# A minibinder against an HNH endonuclease family protein

The binder covers a surface of an HNH endonuclease family protein where a helix and its neighbouring loops display aromatic side chains, bordered by arginines.

Target sequence: MDSDGNPIDVGRTTRLIPRKLRRALAARDCGCAFPGCGRPAAWTEGHHIIHWSNGGPTNLSNLVLLCRFHHTTIHRGDWTVHISKDDGHPWFTPPAWIDPQRKPLPAHNRRNQLPFAA

The starting binder has 69 residues in three helices: SEEEIREMLYDMAKGMAIMFKELDDEDAKELMRKELEKEYKFYKKLGKFTKDYYDYMLEKAFEYYDALQ

In silico complex, binder last:
């Protein structure tokens, strides 16, 4: 909910990301959320974690900002992403061909705002 | 499979080229090289990403950038 009391999530109403939701994403992610990236928010697109075509809502909990390169990485490279209920930030799981342990990695901004997880 | 991995790397390389497509050739390729080196160092820490995969991505990113011009 923004300062005007308007809900920022729009659910299944539209796949388009409204201005207020985009601003919330930028505040949370501060640019490309992929670990180690951090490219400016102006270079990012909103990515539906559960794809729109699969019923994914246009909600803060189902969106992440990614630059074109990392948007392609997620879509094509078998990375997965989720928004942690514990900290509210994106976490990225590499494919097994990159990391056989598939250890989840915190988003770039999560590392900058909070102590690194060991 | 190795073929599937290289298809993924090719698609990722296209994403890199698209990001810099509006820059002049020399500037774009220098930035693509720098960004792909960052990706290589990051992925190498994870243990499975080889220099051959990096070289392939760099080659395909330059190729696709040239095709976009």
């Amino acid at each position: 909910m923004d300062s005007d009391g308007n809900p920022i999530d729009v659910g299944r109403t539209t796949r388009l990301i409204p201005r207020k939701l985009r601003r919330a994403l930028a505040a949370r992610d501060c640019g490309c959320a992929f670990p180690g990236c951090g490219r400016p928010a102006a270079w990012t697109e909103g990515h539906h974690i559960i794809h729109w075509s699969n019923g994914g809502p246009t909600n803060l909990s189902n969106l992440v900002l990614l630059c074109r390169f990392h948007h392609t990485t997620i879509h094509r490279g078998d990375w997965t992403v989720h928004i942690s209920k514990d900290d509210g930030h994106p976490w990225f799981t590499p494919p097994a061909w990159i990391d056989p342990q598939r250890k989840p990695l915190p988003a770039h901004n999560r590392r900058n705002q909070l102590p690194f997880a060991a | 499979s190795e073929e599937e991995i290289r298809e993924m790397l090719y698609d990722m390389a296209k994403g890199m080229a698209i990001m810099f497509k509006e820059l002049d050739d020399e500037d774009a390729k220098e930035l693509m090289r720098k960004e792909l080196e960052k990706e290589y160092k990051f992925y190498k820490k994870l243990g499975k990403f080889t220099k051959d995969y990096y070289d392939y991505m760099l080659e395909k990113a330059f190729e696709y950038y040239d095709a976009l011009q």

Every structure and outcome here comes from computation, with nothing measured. Each mutant is made from the current lead, the best design so far, and all mutations are in the binder.

## The arginine borders and the central helix

Q: Does changing methionine 8 to tyrosine and glutamate 35 to aspartate undermine the starting design?

A: Yes, predicted binding weakens. In the starting design, Met8 on helix 1 lies against target Arg76, Gly77 and Trp97, while Glu35 on helix 2 forms a salt bridge with target Arg39. The mutant cannot be placed reliably, so a crowded ring and a shortened acid both remain possible causes.

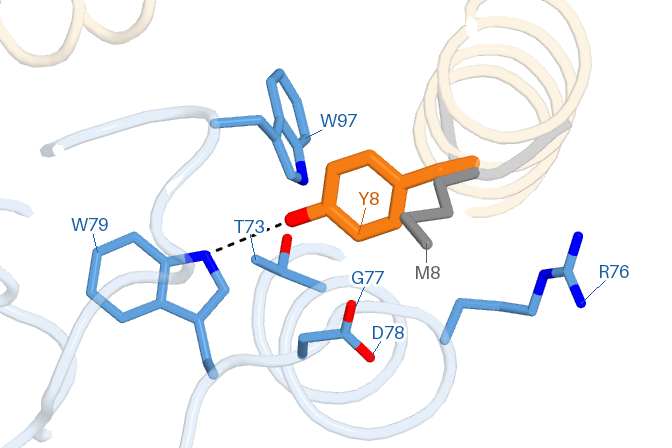
Methionine 8 to tyrosine near target Arg76, Gly77 and Trp97, with the old side chain gray, the new one orange and target residues blue. Here and below, any dashes link polar atoms that lie close in one sampled model; some don't hold up in repeat predictions, and the text doesn't count them.

Q: Does the mutant with glutamate 39 to arginine and phenylalanine 42 to asparagine lose affinity?

A: Yes, the predicted loss is large, and its binding position is uncertain. The lead's Glu39 touches target Phe69 and hydrogen-bonds to target His70, and its Phe42 covers target Phe34, Pro35 and Leu105. Reversing a charge and removing a ring could each be costly.

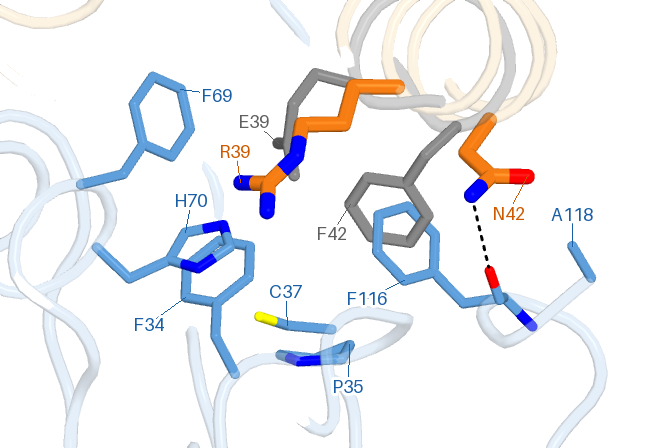
Glutamate 39 to arginine and phenylalanine 42 to asparagine, near target Phe34, Pro35, Phe69 and His70.

Q: Plainly, does changing leucine 9 to tyrosine and aspartate 11 to glutamate help or harm?

A: It harms modelled binding, leaving no dependable complex. Binder Leu9 only grazes target Trp97, whereas Asp11 forms a salt bridge with target Arg76. Glutamate keeps the charge, so its extra length or the tyrosine's bulk may be responsible.

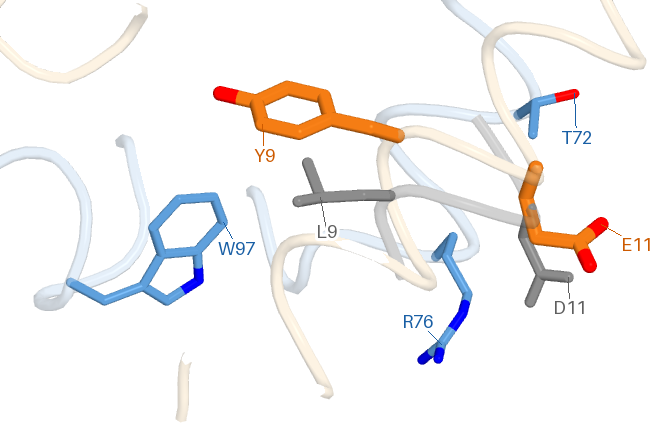
Aspartate 11 to glutamate and leucine 9 to tyrosine, near target Thr72, Arg76 and Trp97.

Q: For tighter binding, is methionine 19 to glutamine with tyrosine 53 to lysine worth synthesizing?

A: Probably not, as predicted binding is about the same. Binder Met19 sits among target Arg39, Trp43, Cys67, Arg68 and Phe69. Glutamine, similarly slender and uncharged, keeps much of that packing and hydrogen-bonds to the backbone of Arg68 and Phe69, perhaps offsetting its polarity. Binder Lys53 meets target Trp97 as the tyrosine does. Neither mutation is kept.

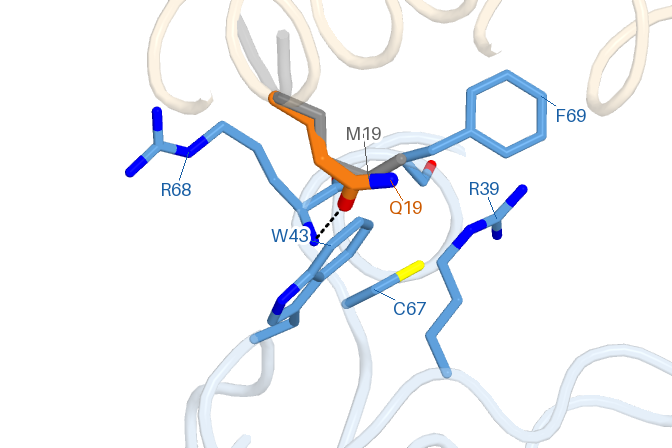
Methionine 19 to glutamine, near target Trp43, Cys67, Arg68 and Phe69.

Q: Does changing methionine 8 to threonine and methionine 57 to leucine undermine the current lead?

A: No, it keeps pace in the prediction, without replacing the lead. Binder Thr8 scarcely reaches target Arg76, Gly77 and Trp97, and Leu57 gives up contact with target Phe69. New salt bridges, from binder Glu22 to target Arg68 and binder Glu39 to target Arg39, may compensate.

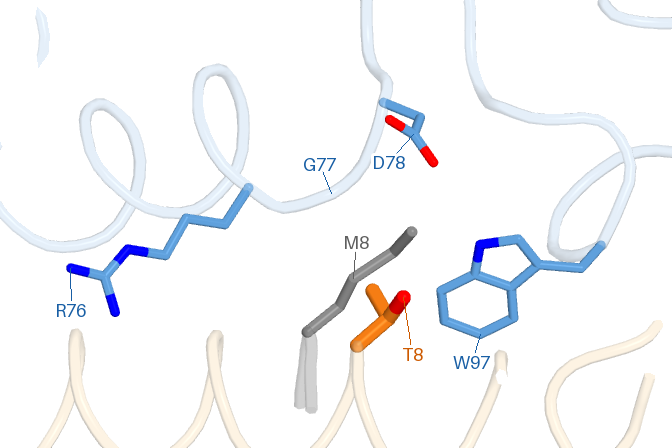
Methionine 8 to threonine, near target Arg76, Gly77 and Trp97.

Q: Is affinity lost with isoleucine 5 to serine and aspartate 11 to glutamine?

A: Yes, computed affinity falls, and the mutant has no clear placement. Serine probably cannot cover target Trp97 as binder Ile5 does, and neutral glutamine cannot form a salt bridge with target Arg76.

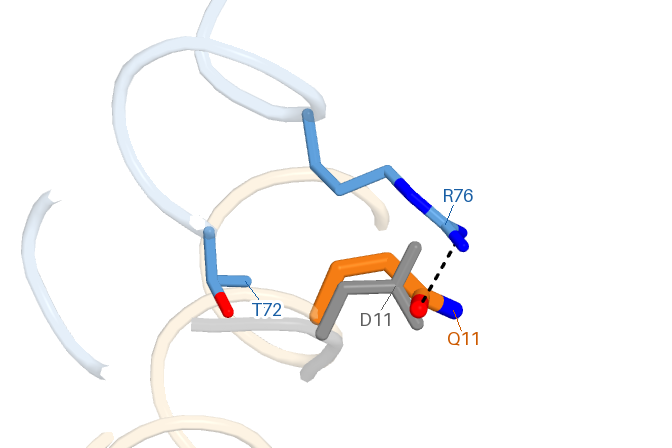
Aspartate 11 to glutamine, near target Thr72 and Arg76.

Q: Does aspartate 11 to glutamine with glycine 15 to lysine help or harm?

A: It harms predicted binding, with no trustworthy structure to show why. The mutant removes the acid paired with target Arg76. It also puts a long positive side chain where binder Gly15 skims target Arg68, Phe69 and Thr72, risking crowding and repulsion.

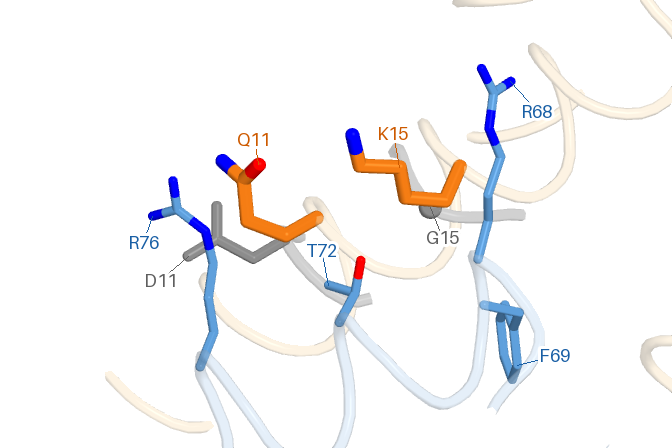
Aspartate 11 to glutamine and glycine 15 to lysine, near target Arg68, Phe69, Thr72 and Arg76.

Q: Is leucine 9 to alanine with glutamate 39 to leucine worth making for tighter binding?

A: No, it is expected to bind far worse, and its contacts are unresolved. Since binder Leu9 hardly meets the target, losing Glu39's hydrogen bond to target His70 seems the likelier cause, though the pair cannot establish that.

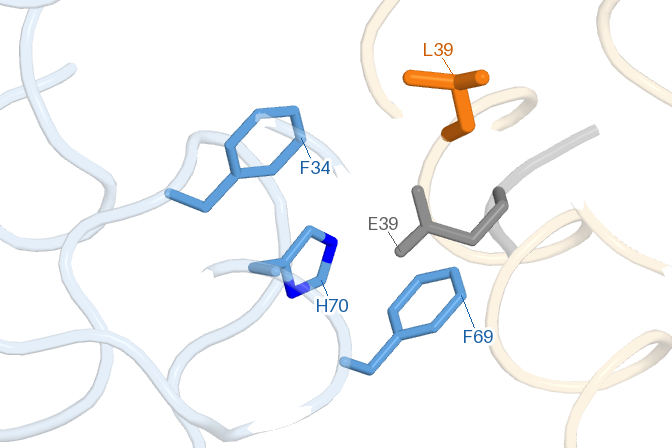
Glutamate 39 to leucine, near target Phe34, Phe69 and His70.

Q: Do methionine 8 to glycine and aspartate 11 to tyrosine undercut what the lead does well?

A: Yes, modelled binding weakens and no reliable arrangement emerges. Both original side chains rest on target Arg76. Glycine offers little packing and tends to loosen helices, while tyrosine lacks the complementary charge.

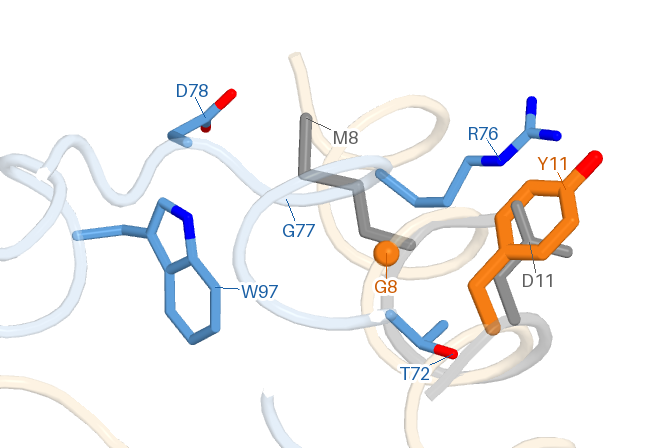
Methionine 8 to glycine and aspartate 11 to tyrosine, near target Arg76, Gly77 and Trp97.

Q: Does leucine 9 to methionine with methionine 19 to arginine cost affinity?

A: Yes, a great deal in the prediction. Binder position 9 is peripheral, but position 19 lies beside target Arg39 and Arg68, which may repel another arginine. The mutant's model is too uncertain to confirm this.

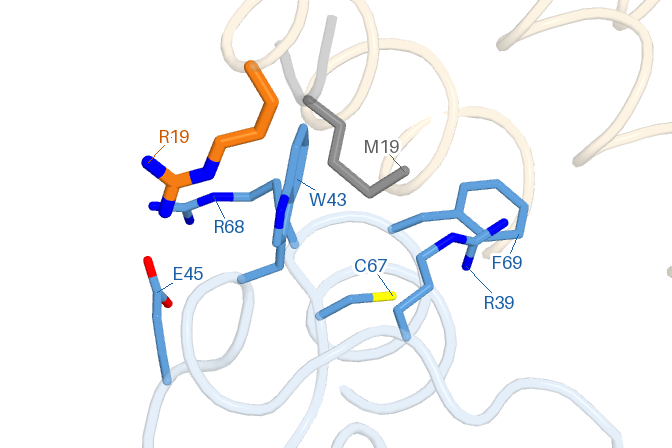
Methionine 19 to arginine, laid onto the earlier design's pose, near target Arg39, Trp43 and Arg68.

## The hydrophobic patch around target Trp79

Q: Put simply, does leucine 46 to isoleucine help or harm?

A: It helps predicted binding, and this mutant becomes the current lead. On helix 2, Leu46 touches target Ile98 and Leu105. Isoleucine keeps both and adds target Trp79. The two side chains are equal in size, so the benefit probably comes from where they branch.

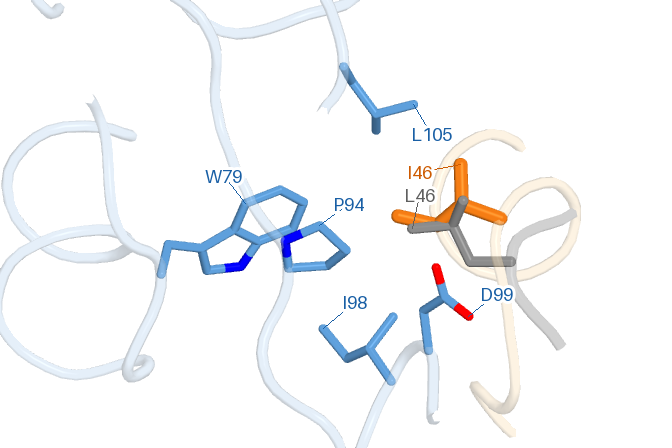
Leucine 46 to isoleucine, near target Trp79, Ile98 and Leu105.

Q: Is methionine 8 to isoleucine with tyrosine 43 to phenylalanine worth synthesizing?

A: Very likely, as computed binding is far better, and both mutations join the lead. Binder Ile8 retains target Arg76, Gly77 and Trp97 but drops Asp78. Binder Phe43 keeps the tyrosine's contacts with target Phe34, Trp79 and Ile98, and adds Phe69 and Thr73. Shedding the hydroxyl may let the ring settle into this largely nonpolar site, although neither mutation is tested alone. Elsewhere, binder Glu22 pairs with target Arg68, and binder Met19 and Leu23 reach target Trp43.

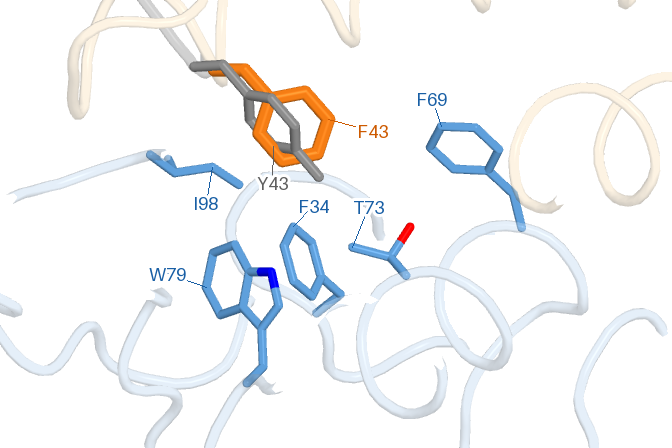
Tyrosine 43 to phenylalanine, near target Phe34, Phe69, Thr73, Trp79 and Ile98.

## The face of binder helix 1 and its surroundings

Q: Does methionine 19 to phenylalanine undermine the current lead?

A: Yes, predicted binding drops sharply. Methionine reaches target Arg39, Trp43 and Cys67, but the ring meets only Trp43. Binder Phe43 also loses target Phe69, Trp79 and Ile98, suggesting that a rigid ring fits poorly here and displaces the binder.

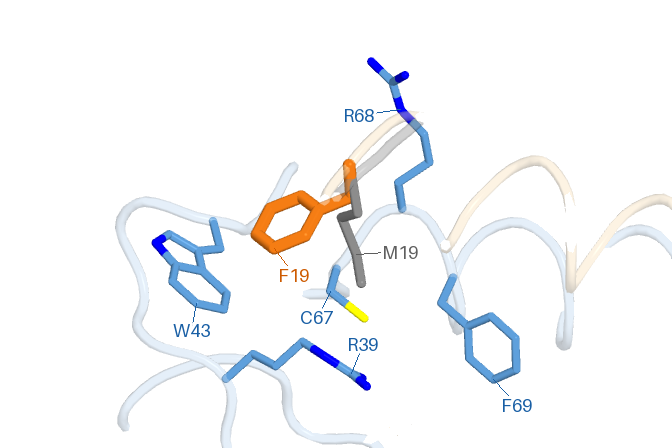
Methionine 19 to phenylalanine, near target Arg39, Trp43 and Cys67.

Q: Does the mutant with aspartate 11 to histidine and methionine 12 to arginine lose affinity?

A: Yes, the computed loss is large. Binder His11 only brushes target Arg76, without the salt bridge. Binder Arg12 trades methionine's packing against target Phe69 and Thr73 for a hydrogen bond to Thr73. Binder Ile8 and Ile18 lose contacts too, so helix 1 may sit less snugly.

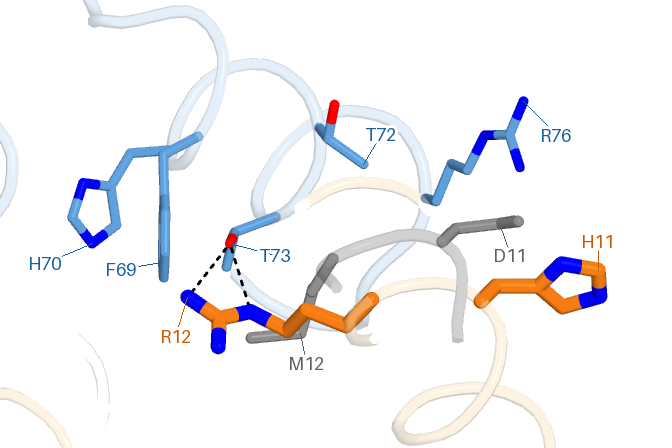
Methionine 12 to arginine and aspartate 11 to histidine, near target Phe69, Thr73 and Arg76.

Q: Does changing glutamate 4 to arginine and glycine 15 to alanine help or harm?

A: It helps modelled binding, and both mutations carry forward. Binder Glu4 has no lasting target contact, whereas Arg4 forms a salt bridge with target Asp78. Where glycine merely skirts target Arg68, alanine rests against both Arg68 and Thr72, and it may also steady the helix. Either mutation, or both, could supply the gain.

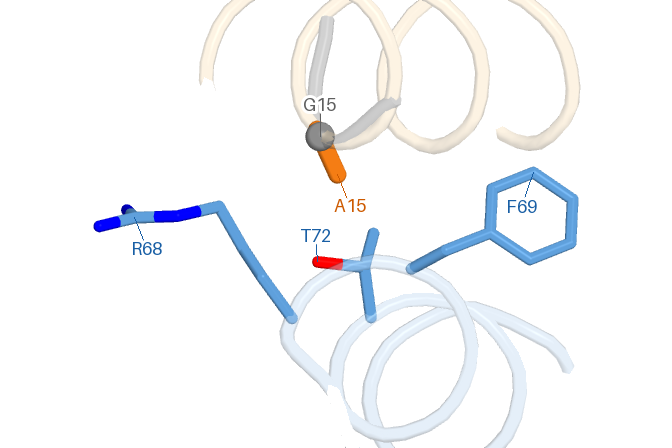
Glycine 15 to alanine, near target Arg68, Phe69 and Thr72.

Q: If the goal is tighter binding, is isoleucine 8 to phenylalanine worth making?

A: No, it is predicted to bind worse. The ring keeps target Arg76, Gly77 and Trp97 and adds Thr73, but binder Phe43 loses target Phe69. Extra bulk here may disturb the packing nearby.

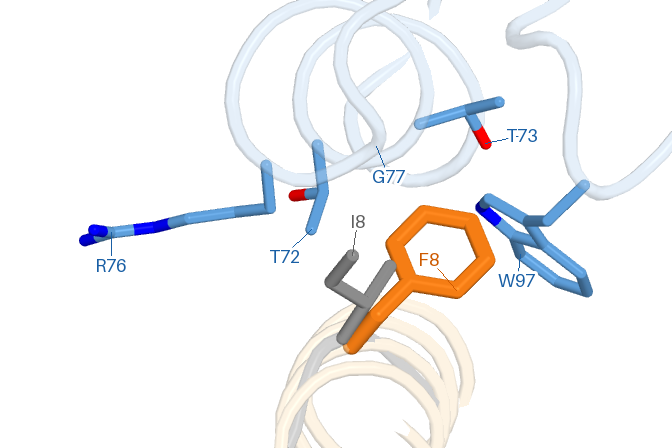
Isoleucine 8 to phenylalanine, near target Thr73, Arg76, Gly77 and Trp97.

Q: Does methionine 19 to arginine, on its own, undermine the current lead?

A: Yes, severely in the prediction. Of methionine's contacts with target Arg39, Trp43, Cys67, Arg68 and Phe69, only Trp43 survives. Since polar glutamine appears tolerated, arginine's charge and length are the likelier problems.

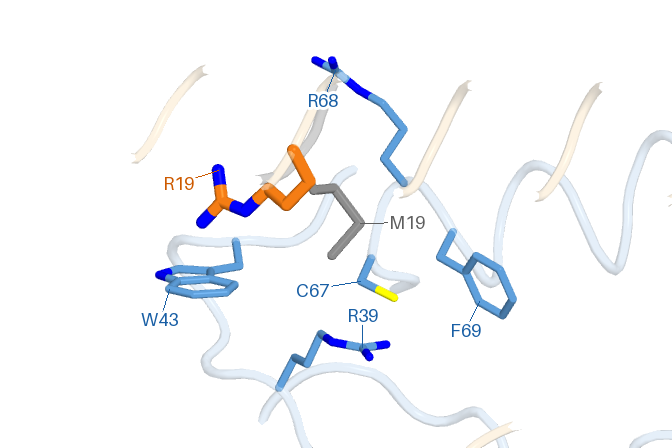
Methionine 19 to arginine, near target Arg39, Trp43, Cys67, Arg68 and Phe69.

Q: Is affinity lost with methionine 16 to alanine and isoleucine 46 to leucine?

A: Yes, expected affinity declines. Binder Ala16 still touches target Phe69, though with a smaller side chain, and Leu46 loses target Trp79, consistent with the earlier preference for isoleucine. The salt bridge from binder Glu22 to target Arg68 also disappears. The two mutations' effects cannot be separated.

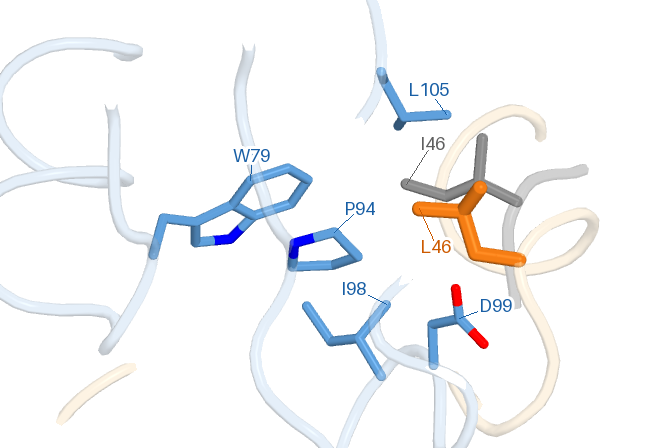
Isoleucine 46 to leucine, near target Trp79, Ile98 and Leu105.

## The whole interface

The best design combines glutamate 4 to arginine, methionine 8 to isoleucine, glycine 15 to alanine, tyrosine 43 to phenylalanine and leucine 46 to isoleucine. Its interface is modelled with confidence, and it is predicted to bind far better than the start.

Final sequence: SEERIREILYDMAKAMAIMFKELDDEDAKELMRKELEKEYKFFKKIGKFTKDYYDYMLEKAFEYYDALQ

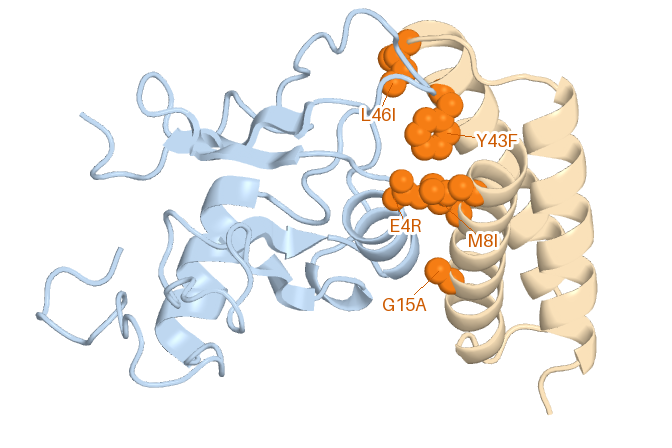
The final complex, with the target pale blue, the binder pale orange and side chains that differ from the start as orange spheres.

On binder helix 1, the predictions favor a nonpolar face: Ile5 and Ile8 against target Trp97, Met12 and Met16 against target Phe69, a small Ala15, and a flexible, uncharged Met19. Complementary charges flank that face, with binder Arg4, Asp11 and Glu22 meeting target Asp78, Arg76 and Arg68 respectively.

On helix 2, they favor Glu39 beside target His70 and Arg39, with hydrophobic Phe42, Phe43 and Ile46 covering the patch formed by target Phe34, Trp79 and Ile98.

They disfavor aromatic rings at binder positions 8 and 19, and arginine at 19. Every mutant that replaces binder Asp11 or Glu39 also fares worse, always alongside a second mutation, so keeping both acids is the cautious choice.